Engineer: The target is a bacterial PPC domain-containing protein, with this sequence: MWFFKPETFFLERLNHGADLLGSITEIFRQHRGRMGSFTAIGAVKKAHIAFYDQERKEYLDSVIDEPAEILSCVGNVSEVEGEISVHAHITLGYRDGIARGGHLLEGTEVFACELFGAILEGEVLCREFDDVTGLKLWKRE

The starting minibinder is: VTFAEWLRENPPDPDDPASLMRQFSAYLRRLRRDGQRPRRLTEEEKDEAYEVVVAAYGDVDEDSLFGPRGRIARLQNQYLI

Here is the predicted structure of the unmutated complex.
């Protein structure tokens, strides 16, 4: 278990047409936020998401080229090999009230988005490959 | 198979900017089906793939694709977390 103090909180409006994941990444990088937490709501023009097949240890990606509401986008910021890495999941609302979602990937295009973020003060967590899950997880000492 | 070899056999659509990212995702799926572990592209692999990209799209900023903050690097990292 790792403990943090809030360094700062922020609100930001993302640019229309911008990449959702890329925008979040760049905001934290520009403000030197190596550890963070965030939530976002809004709408996307298209989504690129993934599902982790736990038996095959493999992400299965999908592109949904339809407008959608961002019902939730939640995630954290840490490091992989010394670079800022954003891990986010997104829940999307479609016409008729159907919800879809998954692991957020590059290629999710913003229509409108309002981001709340927290930059955290404390130990910088780095992800390392874990043979059990096939994922890079925060390193335990 | 290398990403450059993949792109030669599965060329991205020059009129669709997203097609390159779809081809990278497809390449990663191919590697996993072949039993290969997730890893970053080497500098040689990036250089070779960039030559194919330039041939298909014309002048493209290499760092914007393959640099540490580039689109390929971000997508590759997302398939590892």
């Amino acid at each position: 278990m790792w403990f943090f103090k809030p360094e700062t909180f922020f609100l930001e409006r993302l640019n229309h047409g911008a990449d959702l994941l890329g925008s979040i990444t760049e905001i934290f990088r520009q403000h030197r936020g190596r550890m963070g937490s965030f939530t976002a709501i809004g709408a996307v023009k298209k989504a690129h998401i993934a599902f982790y097949d736990q038996e095959r240890k493999e992400y299965l990606d999908s592109v949904i080229d339809e407008p959608a509401e961002i019902l939730s986008c939640v995630g954290n910021v840490s490091e992989v090999e010394g670079e800022i890495s954003v891990h986010a999941h997104i829940t999307l609302g479609y016409r008729d009230g159907i919800a879809r979602g998954g692991h957020l990937l590059e290629g999710t295009e913003v229509f409108a988005c309002e981001l709340f973020g927290a930059i955290l003060e404390g130990e910088v967590l780095c992800r390392e490959f874990d043979d059990v899950t096939g994922l890079k997880l925060w390193k335990r000492e | 198979v290398t990403f450059a070899e993949w792109l030669r056999e599965n060329p991205p659509d020059p009129d669709d900017p997203a097609s390159l990212m779809r081809q990278f995702s497809a390449y990663l799926r191919r590697l996993r089906r072949d039993g290969q572990r997730p890893r970053r592209l080497t500098e040689e692999e990036k250089d070779e793939a960039y030559e194919v990209v330039v041939a298909a799209y014309g002048d493209v900023d290499e760092d914007s694709l393959f640099g540490p903050r580039g689109r390929i690097a971000r997508l590759q990292n997302q398939y590892l977390i």

Analyst: All structures and binding outcomes here are computed predictions, not measurements.

Engineer: Tell me whether Arg40Thr leaves the binder binding better or worse than the starting design.

Analyst: Worse, by prediction. The binder's Arg40 sits in a loop, resting against the target's Glu81 and forming a salt bridge with it. Threonine is short and uncharged, so it probably cannot replace that pairing, though the variant has no reliable placement on the target to confirm this.

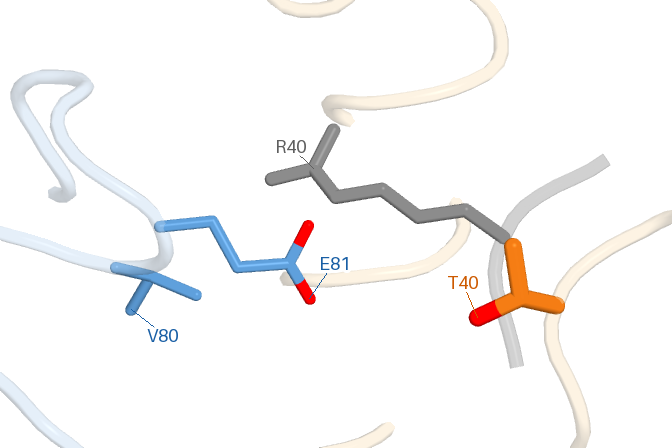
Arg40Thr beside the target's Val80 and Glu81, with the old side chain gray, the new one orange and target residues blue. In every panel, a dashed line is a polar contact in that particular model; the text follows the consensus of the predictions, so the two can differ.

Engineer: Is Arg40Ser expected to increase affinity?

Analyst: No, a decrease is expected, again with an uncertain binding position. Serine lacks threonine's branching and still loses, which suggests that the target's Glu81 favors arginine's reach or charge. The starting design stays.

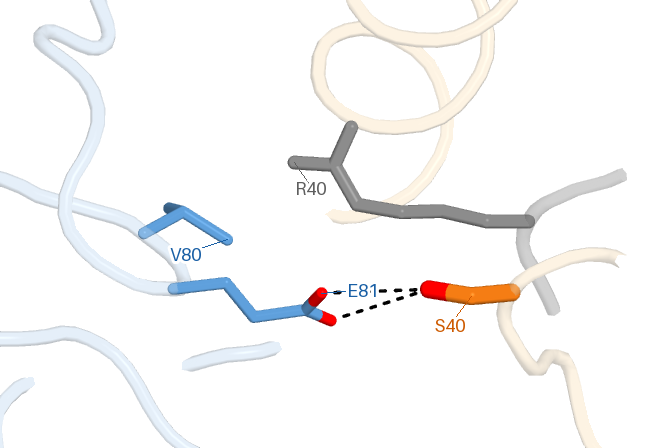
Arg40Ser with the target's Val80 and Glu81.

Engineer: Tag Arg37Lys + Pro38Phe + Arg71Asp + Leu80Met as better, worse or a tie.

Analyst: Worse, in the prediction. Originally, the binder's loop residues Arg37 and Pro38 meet the target's Asp131 and Phe129. In helix 5, Arg71 forms a salt bridge with the target's Glu106, and Leu80 makes a backbone hydrogen bond to the target's Lys136. Aspartate facing Glu106 could turn attraction into repulsion, but the variant does not dock convincingly and no mutation is isolated.

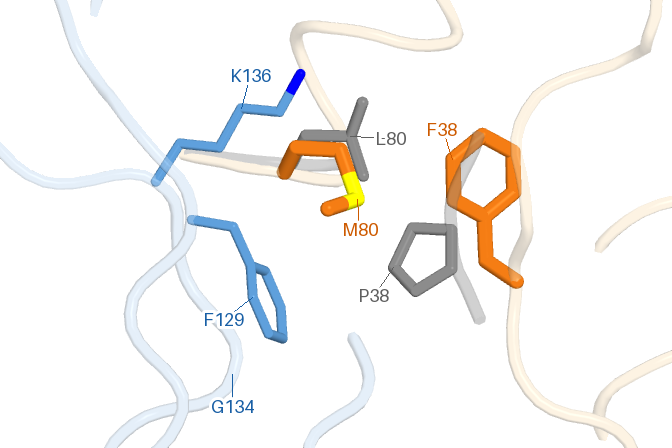
Leu80Met and Pro38Phe with the target's Phe129, Gly134 and Lys136.

Engineer: If we introduce Arg40Leu + Gln78Glu, should we expect the binder to improve?

Analyst: No, expect a decline. Leucine cannot keep the salt bridge to the target's Glu81. The binder's Gln78, in helix 5, lies against the target's Leu21 and Leu105 and hydrogen bonds to its His103 and Val86 backbone. Glutamate would remove a side-chain donor and put charge beside those leucines. Either could hurt, and the new arrangement is unresolved.

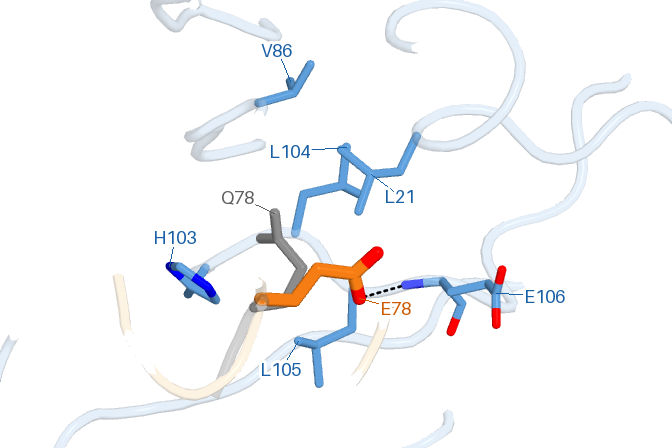
Gln78Glu with the target's Leu21, Val86, His103, Leu104, Leu105 and Glu106.

Engineer: Rate Arg69Ile: helps, hurts or neutral?

Analyst: It is predicted to hurt. The binder's Arg69, in a loop, touches the target's Arg29, so isoleucine would remove a close pairing of like charges. Yet the variant finds no dependable position on the target. The contacts do not explain this loss.

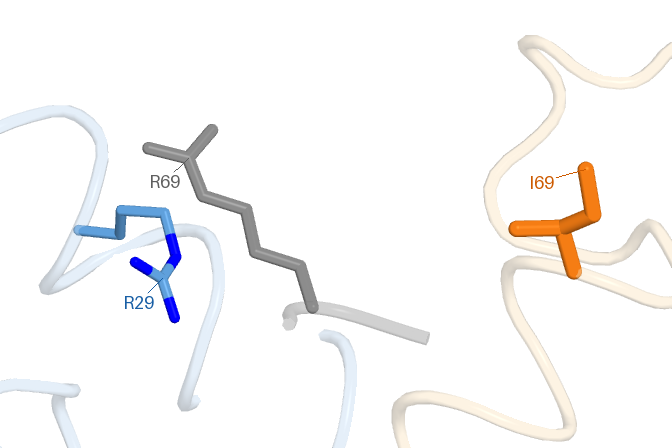
Arg69Ile near the target's Arg29, with the variant laid onto the earlier design's pose.

Engineer: What verdict would you give Tyr79Leu?

Analyst: Unfavorable; predicted binding goes down. The binder's Tyr79, in helix 5, nestles against the target's Tyr59 and Leu105. Leucine is hydrophobic, but its shorter, branched shape may fit them poorly. That remains a guess, since the modelled complex is uncertain.

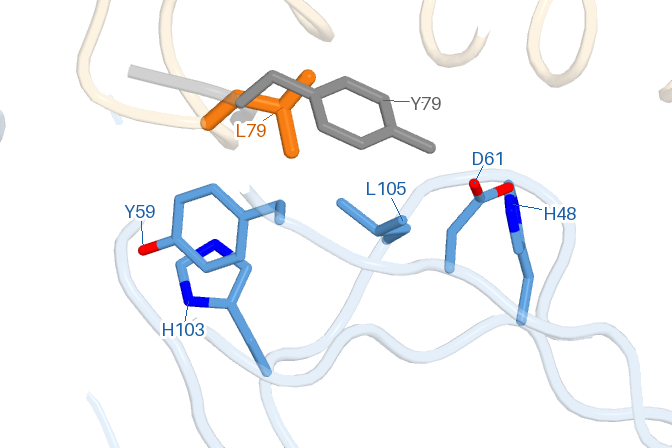
Tyr79Leu with the target's His48, Tyr59, Asp61, His103 and Leu105.

Engineer: Does Arg29Thr + Arg69Leu bind better or worse than the best design so far?

Analyst: Worse, as modelled, so the starting design stays. The binder's Arg29, in helix 2, forms a salt bridge with the target's Asp61, which threonine cannot do. Leucine replaces the arginine touching the target's own Arg29. With both changed and no trustworthy docking, I cannot divide the blame.

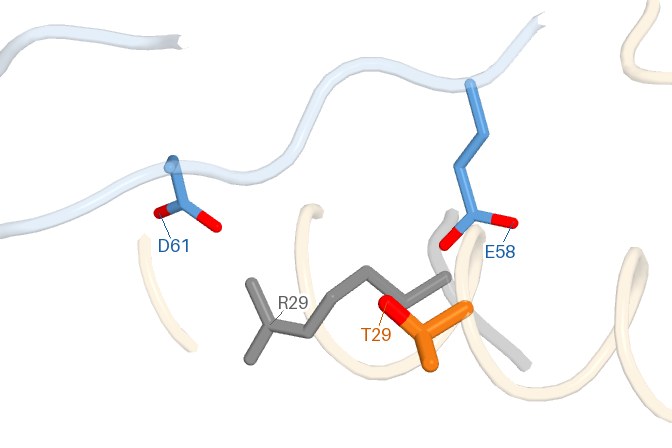
Arg29Thr near the target's Glu58 and Asp61, with the variant laid onto the earlier design's pose.

Engineer: Is Ala18Ile expected to increase affinity?

Analyst: Yes, a large increase is expected. The binder's Ala18, in helix 2, has no lasting target contact, while isoleucine reaches the target's His48 and Val63. The larger nonpolar side chain probably covers a patch that alanine leaves open. Salt bridges also appear from the binder's Arg22 to the target's Asp61 and from its Arg71 to the target's Asp19, suggesting a better seated binder overall. This becomes the best design so far.

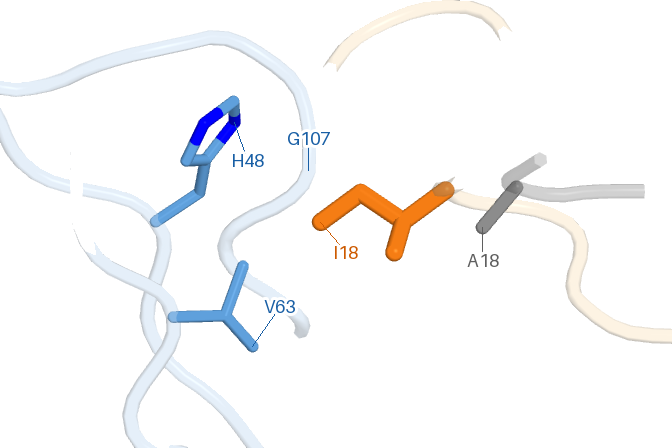
Ala18Ile with the target's His48, Val63 and Gly107.

Engineer: How would you tag Pro17Glu: better, worse or a tie?

Analyst: Better, by prediction, and it carries forward. Neither residue at this helix 2 position steadily touches the target, although the binder's Arg74 now leans against the target's Glu106. Glutamate can be favorable near the start of a helix, so the benefit may be indirect. Its own contacts offer no explanation.

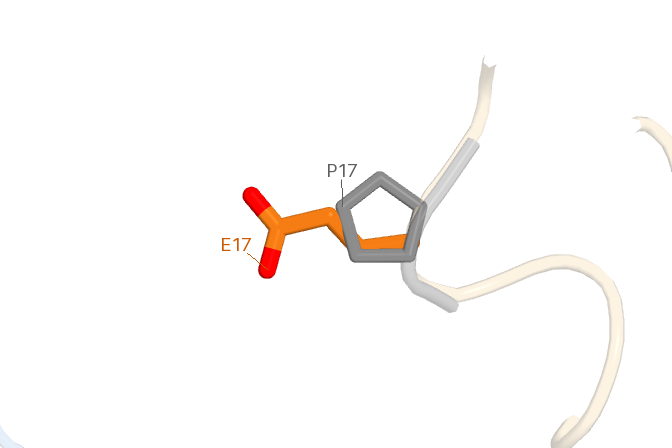
Pro17Glu, with no target residue close enough to be drawn.

Engineer: Should we expect Arg22Ala to improve the binder?

Analyst: No, expect a decline. The binder's Arg22, in helix 2, lies across the target's Asp61 and Val63 and forms a salt bridge with Asp61. Alanine only grazes Asp61, and the binder's Arg74 loses its close fit against the target's Glu106. The binder's Ile18 picks up the target's Gly107, but alanine may simply be too small here. The mutation is dropped.

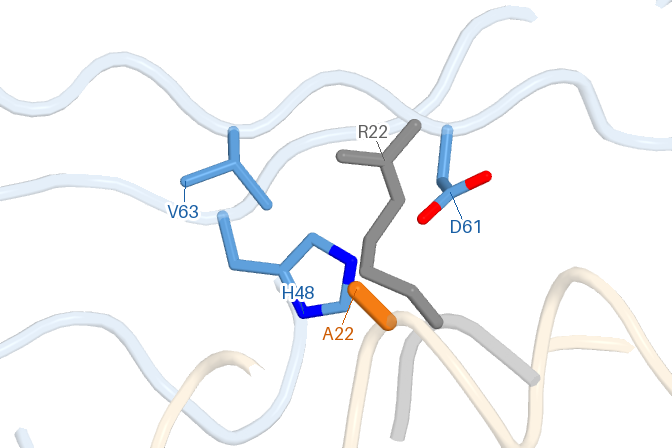
Arg22Ala with the target's His48, Asp61 and Val63.

Engineer: Does Met21Leu + Arg32Asn help, hurt or make no difference?

Analyst: It helps in the model, and both helix 2 mutations are kept. Leucine at 21 preserves methionine's contact with the target's Glu106. The binder's Arg32 hydrogen bonds to the target backbone at Lys57 and Gly134, whereas asparagine bonds to the target's Arg56 backbone and to Glu58. The binder's Ile18 also gains the target's Gly107. A compact, neutral amide may suit this mix of charges, but neither mutation can take the credit alone.

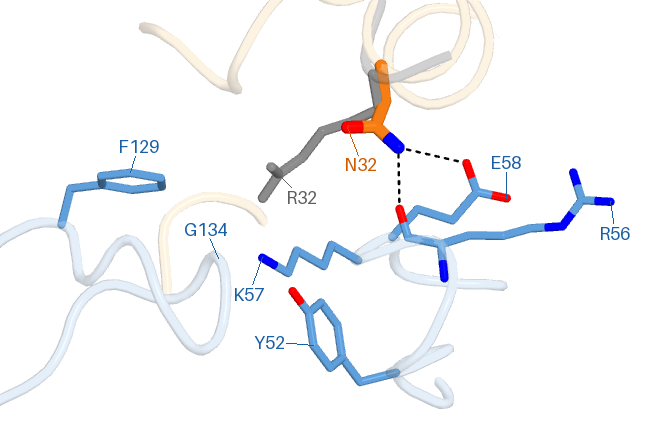
Arg32Asn with the target's Tyr52, Arg56, Lys57, Glu58, Phe129 and Gly134.

Engineer: What is your verdict on Arg22Ala + Gln78Tyr?

Analyst: Unfavorable; modelled binding falls. Alanine again gives up most of the binder's contact at 22. Tyrosine at 78 keeps the target's His103 and Leu105 and adds His87 and the Ala88 backbone, but loses the target's Leu21 and Val86. The binder's Arg74 gains a salt bridge to the target's Glu26, while its Ile81 loses a backbone hydrogen bond to the target's Tyr59. Since Arg22Ala already loses alone, tyrosine's effect is unclear. Neither is kept.

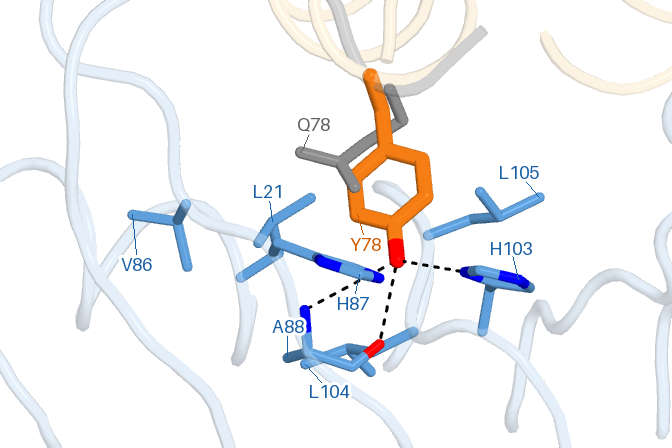
Gln78Tyr with the target's Leu21, Val86, His87, Ala88, His103, Leu104 and Leu105.

Engineer: Tell me whether Arg22Lys + Arg40Lys + Leu75Thr + Leu80Phe binds better or worse than the best design so far.

Analyst: Worse, according to the prediction. Lysine at 22 keeps the target's Val63 but loses His48 and Asp61. Lysine at 40 preserves the salt bridge to the target's Glu81, and phenylalanine at 80 preserves the backbone bond to its Lys136. In helix 5, the binder's Leu75 rests on the target's Leu105, while threonine merely brushes Glu106. Losing that hydrophobic contact is one plausible cause, and the set is discarded.

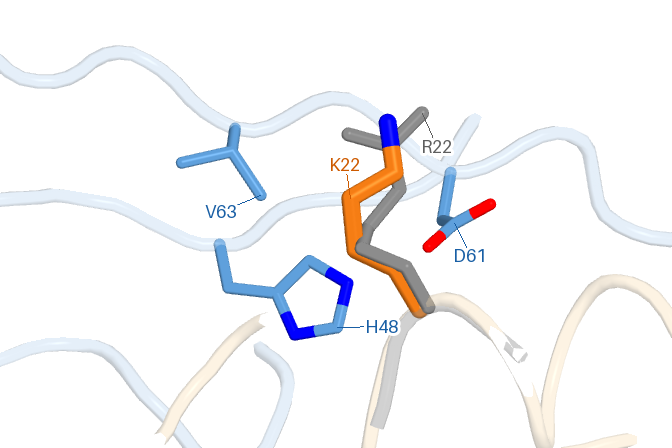
Arg22Lys with the target's His48, Asp61 and Val63.

Engineer: Is Ile18Pro + Ser25Ala + Asn32Arg + Arg71Leu expected to increase affinity?

Analyst: No, a large decrease is expected, with no credible bound arrangement. Proline replaces the isoleucine covering the target's His48, Val63 and Gly107, and may distort helix 2. Alanine cannot make the hydrogen bond from the binder's Ser25 to the target's Asp61. Arginine at 32 undoes part of an earlier winning pair, and leucine at 71 cannot form salt bridges with the target's Asp19 and Glu106. Any of these could contribute.

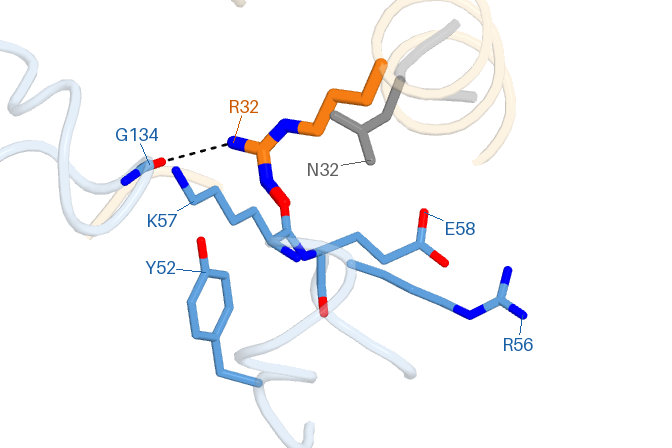
Asn32Arg with the target's Tyr52, Arg56, Lys57, Glu58 and Gly134.

Engineer: Tag Arg22Val as better, worse or a tie.

Analyst: A predicted tie, so the best design so far stands. The binder's Arg22 contacts the target's His48, Asp61 and Val63, while valine only skims the last two. The salt bridge to Asp61 therefore seems dispensable. Valine's extra bulk may be why it fares better than alanine, but such light contacts do not settle that.

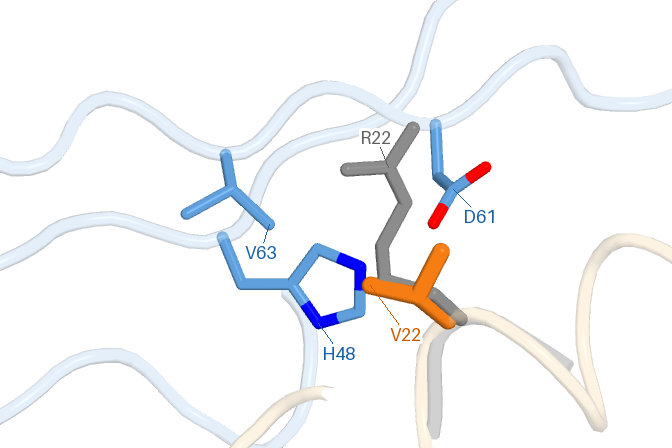
Arg22Val with the target's His48, Asp61 and Val63.

Engineer: If we introduce Arg22Val + Gln36Glu + Tyr79Met + Leu80Met, should we expect improvement?

Analyst: Yes, improvement is expected, and the whole set carries forward. Valine touches the target lightly, and loop position 36 makes no steady contact either way. Methionine at 79 keeps the target's Tyr59 and Leu105, perhaps fitting more flexibly than leucine could. Methionine at 80 retains the backbone bond to the target's Lys136 and now also lies against it.

Elsewhere, the binder's Asp16 gains a salt bridge to the target's Lys46 and its Arg29 bonds to the target's Tyr59 backbone, while its Gln78 loses some hydrogen bonding. Arg22Val alone ties, so the gain presumably involves the other mutations, though none is isolated.

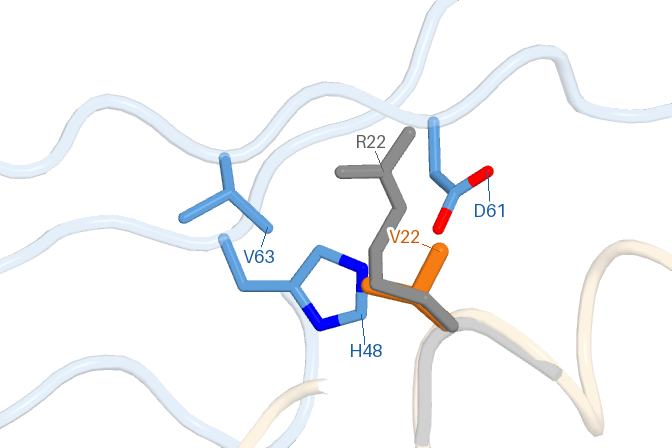
Arg22Val with the target's His48, Asp61 and Val63.

Engineer: Rate Arg29Gly + Pro38Thr + Arg69Ser + Gln78Trp: helps, hurts or neutral?

Analyst: It is predicted to hurt badly, and is dropped. Glycine at 29 loses the target's Glu58, Tyr59 and Asp61, and may loosen helix 2. Threonine at 38 leaves the target's Phe129, and serine at 69 hardly reaches the target's Arg29. Tryptophan at 78 touches the target's Val86 but gives up glutamine's contacts with the target's Leu21, His103, Leu105 and Glu106. The losses are too widespread to blame on one mutation.

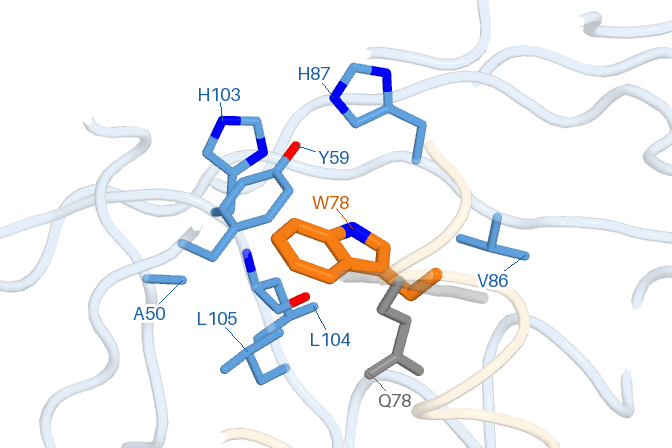
Gln78Trp with the target's Ala50, Tyr59, Val86, His87, His103, Leu104 and Leu105.

Engineer: Which design comes out best overall?

Analyst: The one carrying Pro17Glu + Ala18Ile + Met21Leu + Arg22Val + Arg32Asn + Gln36Glu + Tyr79Met + Leu80Met. It is predicted to bind far better than the start, with a confidently modelled interface. Its sequence is: VTFAEWLRENPPDPDDEISLLVQFSAYLRRLNRDGERPRRLTEEEKDEAYEVVVAAYGDVDEDSLFGPRGRIARLQNQMMI

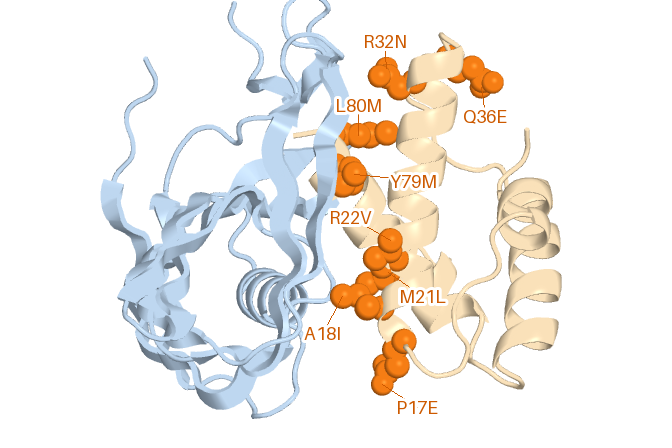
The whole final complex, with the target pale blue, the binder pale orange and side chains that differ from the start as orange spheres.

Engineer: What does this target want from a binder?

Analyst: The predictions favor helices 2 and 5 carrying the interface, supported by loop contacts. The clearest gain from one step is isoleucine at binder position 18, over the target's His48 and Val63. They also favor leucines at 21 and 75 and methionines at 79 and 80, against the target's Glu106, Leu105, Tyr59 and Lys136, although that evidence comes from combined mutations.

The favored design pairs the binder's Arg29, Arg37, Arg40 and Arg71 with the target's Asp61, Asp131, Glu81 and Asp19, respectively, while its Arg71 and Arg74 both engage the target's Glu106. Neutral polar side chains at binder positions 25, 32 and 78 supply hydrogen bonds, and glutamate at 17 appears to help indirectly.

The predictions argue against short, uncharged residues at 40, alanine at 22, leucine at 79 and isoleucine at 69, despite the like charge Arg69 faces. More tentatively, they disfavor proline or glycine at helix 2 contact positions and replacing Gln78, since those changes appear only in losing combinations.